# Mutating a nanobody against methionine--tRNA ligase

The target is methionine--tRNA ligase from an uncultured Clostridium species, possibly a single domain of it: MDYDTFSKVEMRVAKVTACEKMKESRKLLKLTVFDGERERTILSGIAKWYEPEHLIGKQVGIVANLAPRPMMSGKYLSEGMILAADTADGGAAVFFFNDDVLPGSRIH

The starting binder is a 114-residue nanobody: QVQLVESGGGLVQAEGSLRLSCLVSGDTSYAISMGWYRQAPGKQREFVARITFGGTLEYADSVRGRFTISKDNSKKTLYLQMGSLQPEDTAVYYCRLRDFEIYWGQGTQVTVSS

In silico complex, binder last:
């Protein structure tokens, strides 16, 4: 992959401003994140490993320029993807920034 | 909205071969990776093999060189070709798809006799 191709993926810092479990799914969390310009809603299948209170106030990485995904038969529109890695047993791990970073900062 | 169904498990003698299949249905346009995990009785589920959206293949050290992951997009099927099987490979094998969520199949039993 050349640099021009890599540079087209927008990974950015976002601050979690709200998070809630969803009644309709035991797998999904509904996150509201500030991306440096506006709040957006992202649905993420991490509810098994993360409680909302552990995420609110944290700064996470997102893929900011994915096409929004309709989810739950179109009831929700997920406006990005939380950056995460697979755990050894097939779960998910979200990474967080240790230091203060401005929301919207490009991750490289 | 994604469903995974494994097949191809069974009883096989040591040094034998087996091919597992995972039929995928539903919307996979957001898939990040697909792969195989296994769980032996009394043990934690462990990673076996994965293929990422970009086509990168990853294997656990214990299966590298013996197992091959592949997919057939026209059949919407993920495969695990298992060769040189040993009793330690005995486990329930699970198909996994990662997108915004994590999806698991029901698992298929592989038993390797000595």
């Amino acid at each position: 992959m050349d640099y021009d191709t890599f540079s087209k993926v927008e990974m950015r810092v976002a601050k979690v401003t709200a998070c809630e479990k969803m009644k309709e799914s035991r797998k999904l969390l509904k996150l509201t994140v500030f991306d440096g310009e506006r709040e957006r809603t992202i649905l993420s299948g991490i509810a098994k490993w993360y409680e909302p209170e552990h995420l609110i106030g944290k700064q996470v990485g997102i893929v900011a320029n994915l096409a929004p995904r309709p989810m739950m038969s179109g009831k929700y529109l997920s406006e990005g993807m939380i950056l995460a890695a697979d755990t050894a047993d097939g779960g998910a791990a979200v990474f967080f920034f240790n230091d203060d970073v401005l929301p919207g900062s490009r991750i490289h | 909205q994604v469903q995974l169904v494994e097949s191809g498990g069974g009883l096989v003698q040591a040094e034998g071969s087996l091919r597992l299949s995972c039929l995928v249905s539903g919307d996979t346009s957001y898939a990040i990776s697909m792969g195989w995990y296994r769980q032996a009785p009394g043990k934690q589920r462990e990673f076996v093999a994965r293929i990422t959206f970009g086509g990168t293949l990853e294997y656990a050290d214990s299966v590298r060189g013996r197992f091959t992951i592949s997919k057939d997009n026209s059949k919407k099927t993920l495969y695990l070709q298992m060769g040189s099987l040993q009793p330690e490979d005995t486990a329930v094998y699970y198909c996994r798809l990662r997108d915004f969520e994590i999806y698991w199949g029901q698992g298929t039993q592989v038993t390797v006799s000595s």

Numbering runs sequentially along each chain, not by an antibody scheme. The site spans target strands carrying L28, R69, M71, D86, G90 and G91, and loops carrying K27, G45, W49, M81, A88 and D89. Initially, binder R50 and R96 form salt bridges with target D86, while binder D99 pairs with target R69.

All structures and outcomes here are computed by a model, not measured. Each mutation is made on the best design so far, called the template, and compared with it.

## Trial 1: I102V

Q: What does I102V, in the binder's CDR3, do to the modelled interface?

A: It deteriorates. I102 rests against target W49 and G91, and its backbone hydrogen-bonds to target K27. Valine keeps the bond and W49 but loses G91, while binder F100 loses target S78 and G80. Binder E101 gains contact with K27, but valine, one carbon shorter, probably underfills the space. I102 stays.

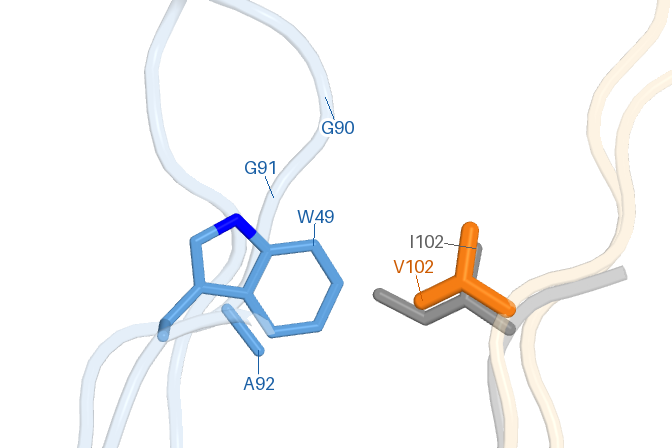
I102V beside target W49, G90, G91 and A92, with the old side chain gray, the new one orange and target residues blue. Only one of the repeated predictions is pictured each time, with dashes for its possible hydrogen bonds; the text counts only contacts that most of the models share.

## Trial 2: I102R

Q: How does I102R fare at the same position?

A: It ranks worse and is dropped. Isoleucine has defined contacts with target K27, W49 and G91, whereas the model cannot place arginine reliably. A long, charged side chain plausibly suits this spot less well than a compact nonpolar one.

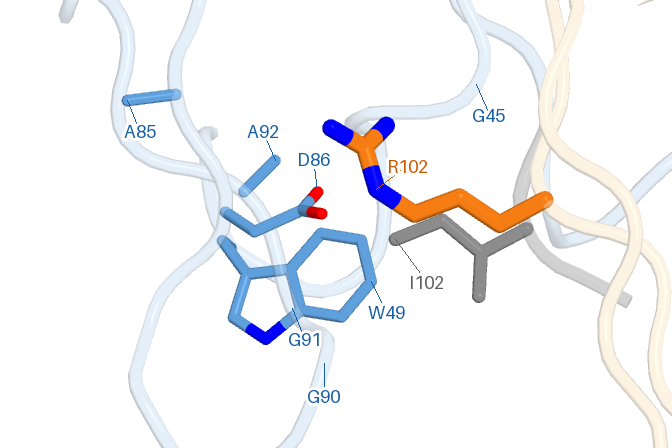
I102R with target W49, D86, G90 and G91.

## Trial 3: E101M

Q: What follows from E101M, which removes a CDR3 charge?

A: The ranking is essentially unchanged, so E101 remains. Glutamate lies against target L28, and methionine touches both L28 and K27. Meanwhile, binder I102 loses its backbone bond to K27 and binder F100 loses target S78. The gains and losses may cancel.

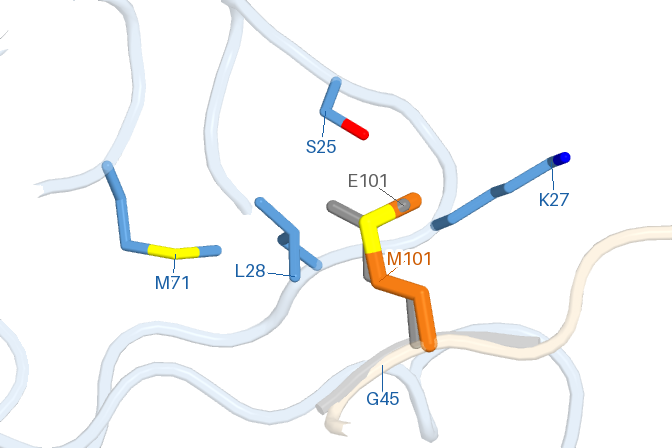
E101M with target K27, L28, G45 and M71.

## Trial 4: I102S

Q: How does the small, polar substitution I102S compare with the template?

A: It is a poorer predicted binder and is discarded. Serine preserves the backbone bond to target K27 but reaches neither W49 nor G91. Binder R96 and F100 also lose packing against target G90 and G80, respectively. Together with valine and arginine, this suggests that the position needs enough nonpolar bulk in the right shape.

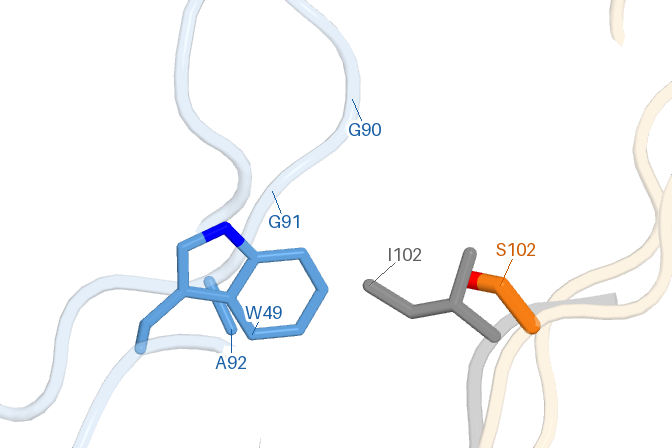
I102S with target W49, G90, G91 and A92.

## Trial 5: Y30G

Q: What is the effect of Y30G in CDR1?

A: It underperforms in silico, and Y30 is retained. The tyrosine leans on target R69, while the glycine variant yields no dependable placement. Aromatic rings pair well with arginine, so removing the ring probably costs useful contact. Glycine may also loosen the loop.

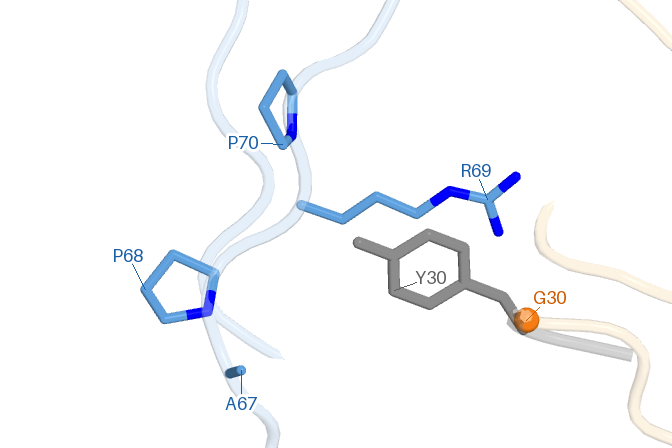
Y30G with target P68, R69 and P70.

## Trial 6: R98H

Q: Where does R98H, in CDR3, rank?

A: It ranks worse, leaving the template unchanged. R98 only grazes target A84, D86 and A92, and histidine grazes D86 alone. Binder R45 gains a hydrogen bond to the backbone of target D89, while binder F100 loses target G80. These small shifts do not clearly explain the result.

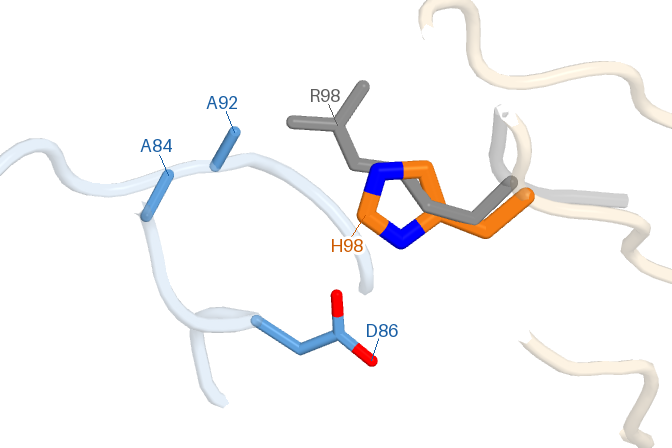
R98H with target A84, D86 and A92.

## Trial 7: F100D

Q: What happens when F100D trades a CDR3 ring for an acid?

A: The modelled interface improves, and F100D enters the template. Phenylalanine presses against target R69, M71, S78, G80 and M81. Aspartate gives up that packing, keeps the backbone-to-backbone hydrogen bond with target G45, and forms a salt bridge with R69. Binder R98 also gains a salt bridge with target D86. A small acid apparently suits the surroundings of this arginine better than a ring, despite touching less surface.

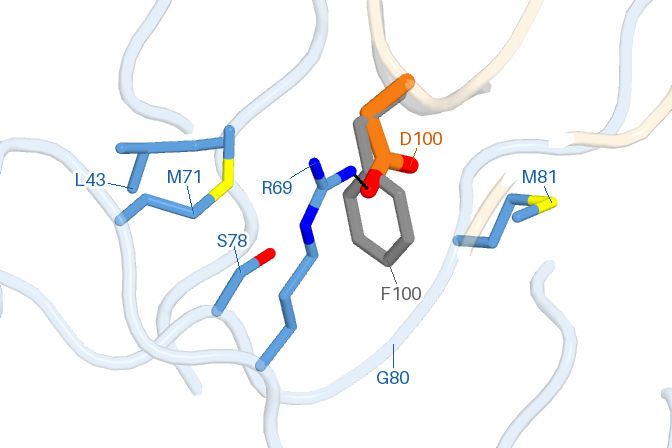
F100D with target R69, M71, S78, G80 and M81.

## Trial 8: F53S

Q: How does F53S, in CDR2, compare?

A: It outperforms the template in silico and is carried forward alongside F100D. Neither phenylalanine nor serine makes lasting contact with the target, so contacts do not explain the gain. An indirect effect on loop shape is possible.

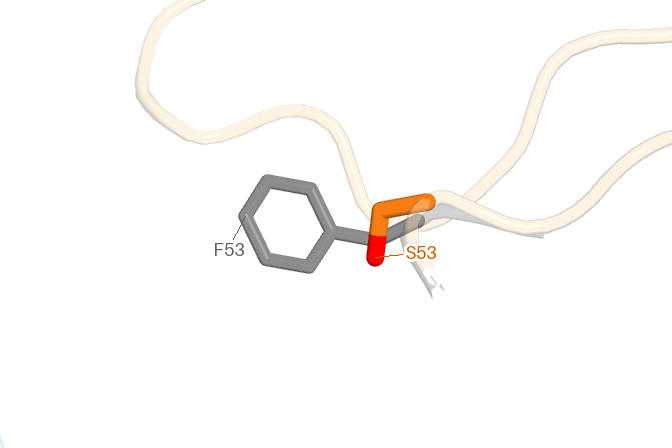
F53S, with no target residue close enough to be drawn.

## Trial 9: R98N

Q: What does R98N do in this template?

A: It gives a better predicted binder and joins F100D and F53S. Arginine's salt bridge with target D86 gives way to a glancing contact from asparagine. Binder D100 loses its salt bridge with target R69, but binder D99 gains a backbone hydrogen bond to that arginine. Asparagine may let CDR3 settle more favorably, with binder R50 and R96 still available to pair with D86.

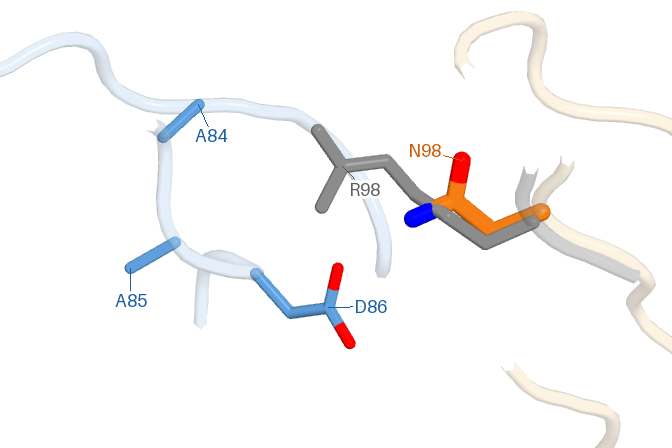
R98N with target A84, A85 and D86.

## Trial 10: N98T

Q: How does N98T, another small polar option, fare?

A: It is computed to be unfavorable, so N98 stays. Both residues merely brush target D86. With threonine, binder D100 regains its salt bridge with target R69, but binder D99 loses its backbone bond to R69 and binder E101 loses the contact it has by now made with target K27. Position 98 seems to act through the arrangement of its neighbors, which threonine's branched side chain may disturb.

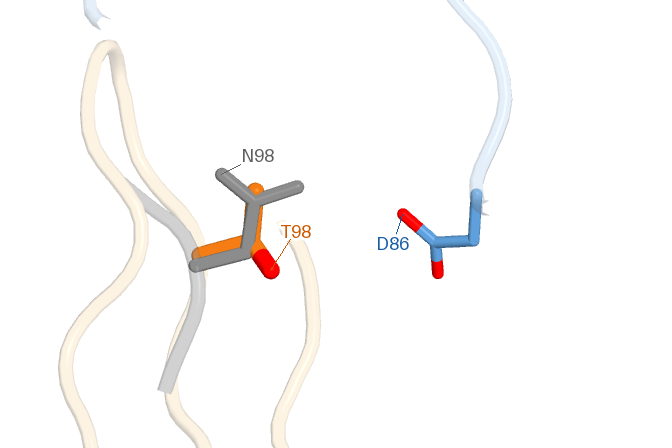
N98T with target D86.

## Trial 11: D100W

Q: What is the outcome of D100W?

A: The modelled interface deteriorates sharply, and D100 is kept. In this template, aspartate bonds backbone to backbone with target G45 and touches target M81. Tryptophan does both too, but binder I32 loses M81 and binder R45 comes close to the like charge of target K48. The bulky ring may shift the binder on the target, consistent with aspartate also outranking phenylalanine here.

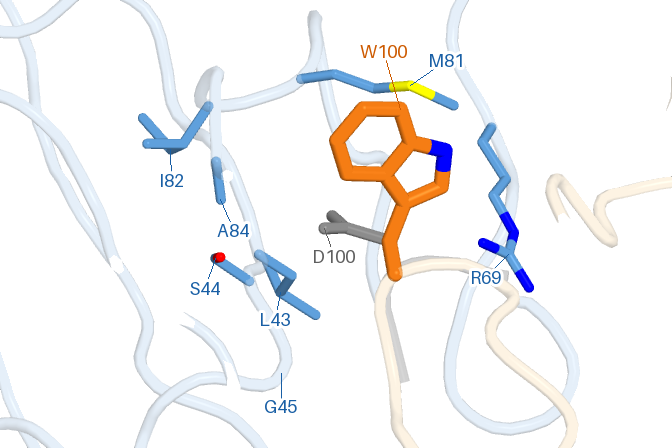
D100W with target L43, G45, R69 and M81.

## Trial 12: L57I

Q: What comes of L57I in CDR2?

A: It ranks about level with the template and is not adopted. Neither isomer engages the target consistently, so moving the side-chain branch probably changes little at the interface.

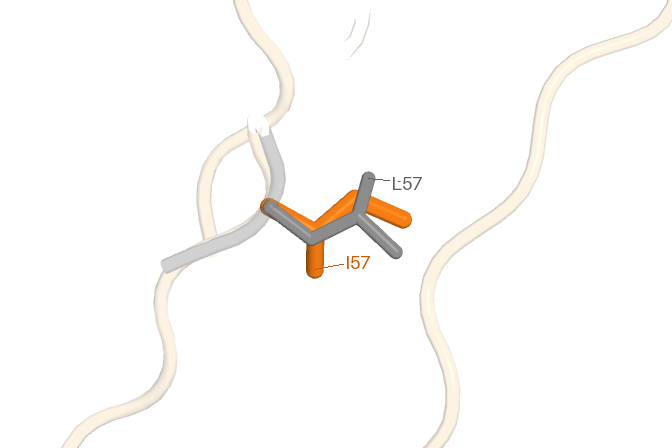
L57I, with no target residue near enough to show.

## Trial 13: D99E

Q: What does D99E, which lengthens a CDR3 acid, do?

A: It ranks far worse, and D99 remains. Aspartate holds target R69 through both a salt bridge and a backbone hydrogen bond, whereas glutamate keeps only the bridge. Binder F47 also loses its backbone pairing with target A88. Binder D100 gains a salt bridge with R69 and contact with target M71, without making up the difference. The extra methylene probably upsets the spacing between the two proteins.

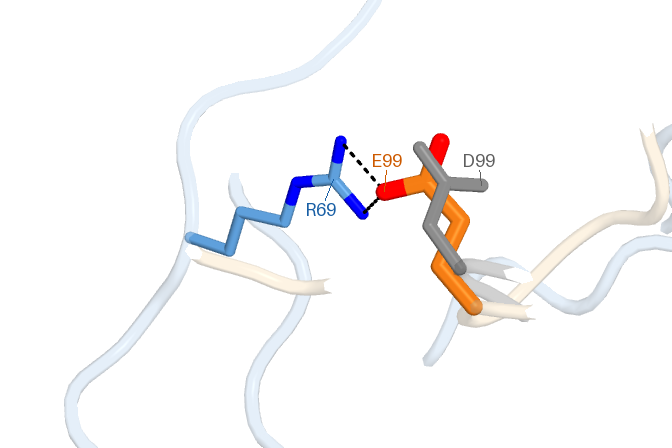
D99E with target R69.

## Trial 14: Y30W

Q: How does Y30W, with a larger CDR1 ring, perform?

A: It is a poorer predicted binder and is set aside. Both rings lie against target R69, so the contacts offer no clear reason. With glycine also unfavorable, tyrosine's particular size and shape may matter.

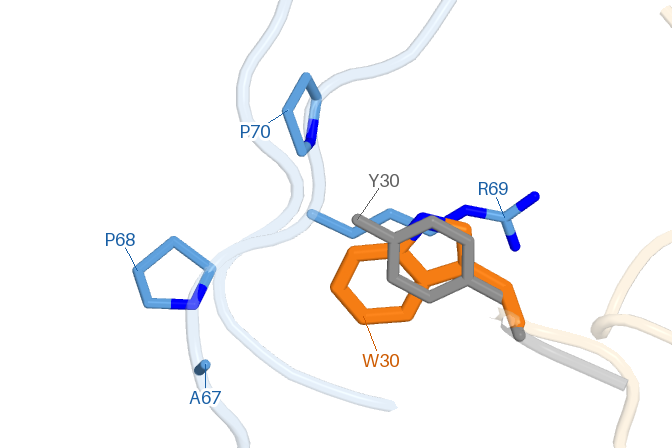
Y30W with target A67, P68, R69 and P70.

## Trial 15: Y103F

Q: What is the effect of Y103F, which removes a CDR3 hydroxyl?

A: The computed outcome is about the same, so Y103 stays. Either ring only skims target K27. Binder E101 gains a salt bridge with K27 but loses target L28, and binder Q44 loses its contact with target D89. The hydroxyl appears to contribute little.

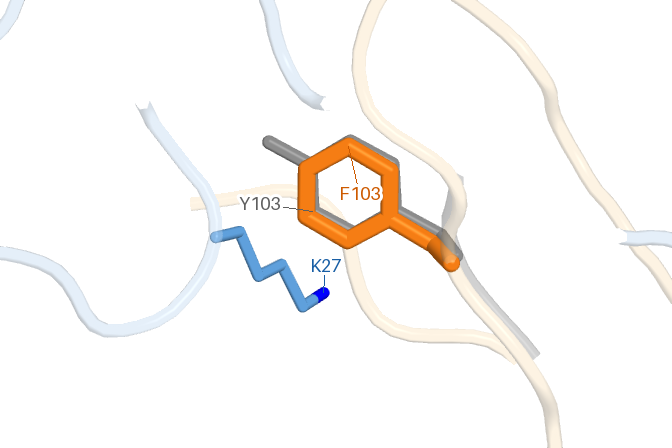
Y103F with target K27.

## Trial 16: E101L

Q: How does E101L compare with the template?

A: It performs comparably in silico and is not carried forward. Glutamate and leucine both rest against target K27 and L28. As with methionine, the charge seems dispensable when another side chain covers this surface.

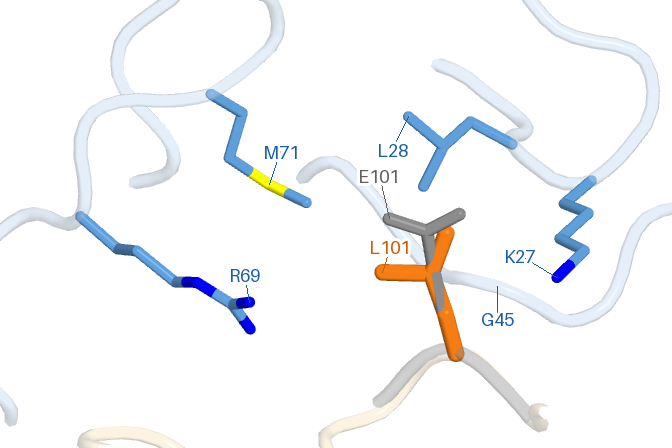
E101L with target K27, L28, G45 and R69.

## The resulting design

The best design combines F53S, R98N and F100D. It ranks far better than the start, and its interface is predicted with confidence.

Its sequence is: QVQLVESGGGLVQAEGSLRLSCLVSGDTSYAISMGWYRQAPGKQREFVARITSGGTLEYADSVRGRFTISKDNSKKTLYLQMGSLQPEDTAVYYCRLNDDEIYWGQGTQVTVSS

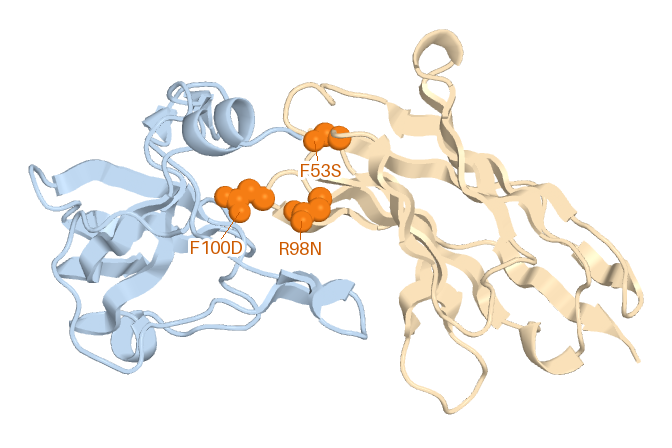
The final complex, with the target pale blue, the binder pale orange and the side chains that differ from the start as orange spheres.

## What the predictions favor

Around target R69, the predictions favor tyrosine at binder position 30 and aspartate at 99, where the short acid combines a salt bridge with a backbone hydrogen bond. Position 100 does best with aspartate, which touches target M81 and maintains the backbone pairing with target G45. At 102, isoleucine provides nonpolar contact with target W49 and G91 while its backbone bonds to K27.

Asparagine is preferred at binder position 98 and serine at 53, although both have little or no target contact. The conservative changes at 57 and 103 are tolerated, as are methionine and leucine at 101.

Several other contacts persist but are never tested by mutation. Binder R50 and R96 pair with target D86, binder Y37, R96 and W104 gather around target G90, binder I32 meets target M81, and binder F47 bonds to the backbone of target A88.

The predictions argue against large aromatics at 100, glutamate at 99, smaller or charged residues at 102, glycine or tryptophan at 30, and histidine or threonine at 98. An added salt bridge is not enough to improve a modelled design: this target appears to reward side chains whose length and shape preserve the surrounding backbone bonds and packing.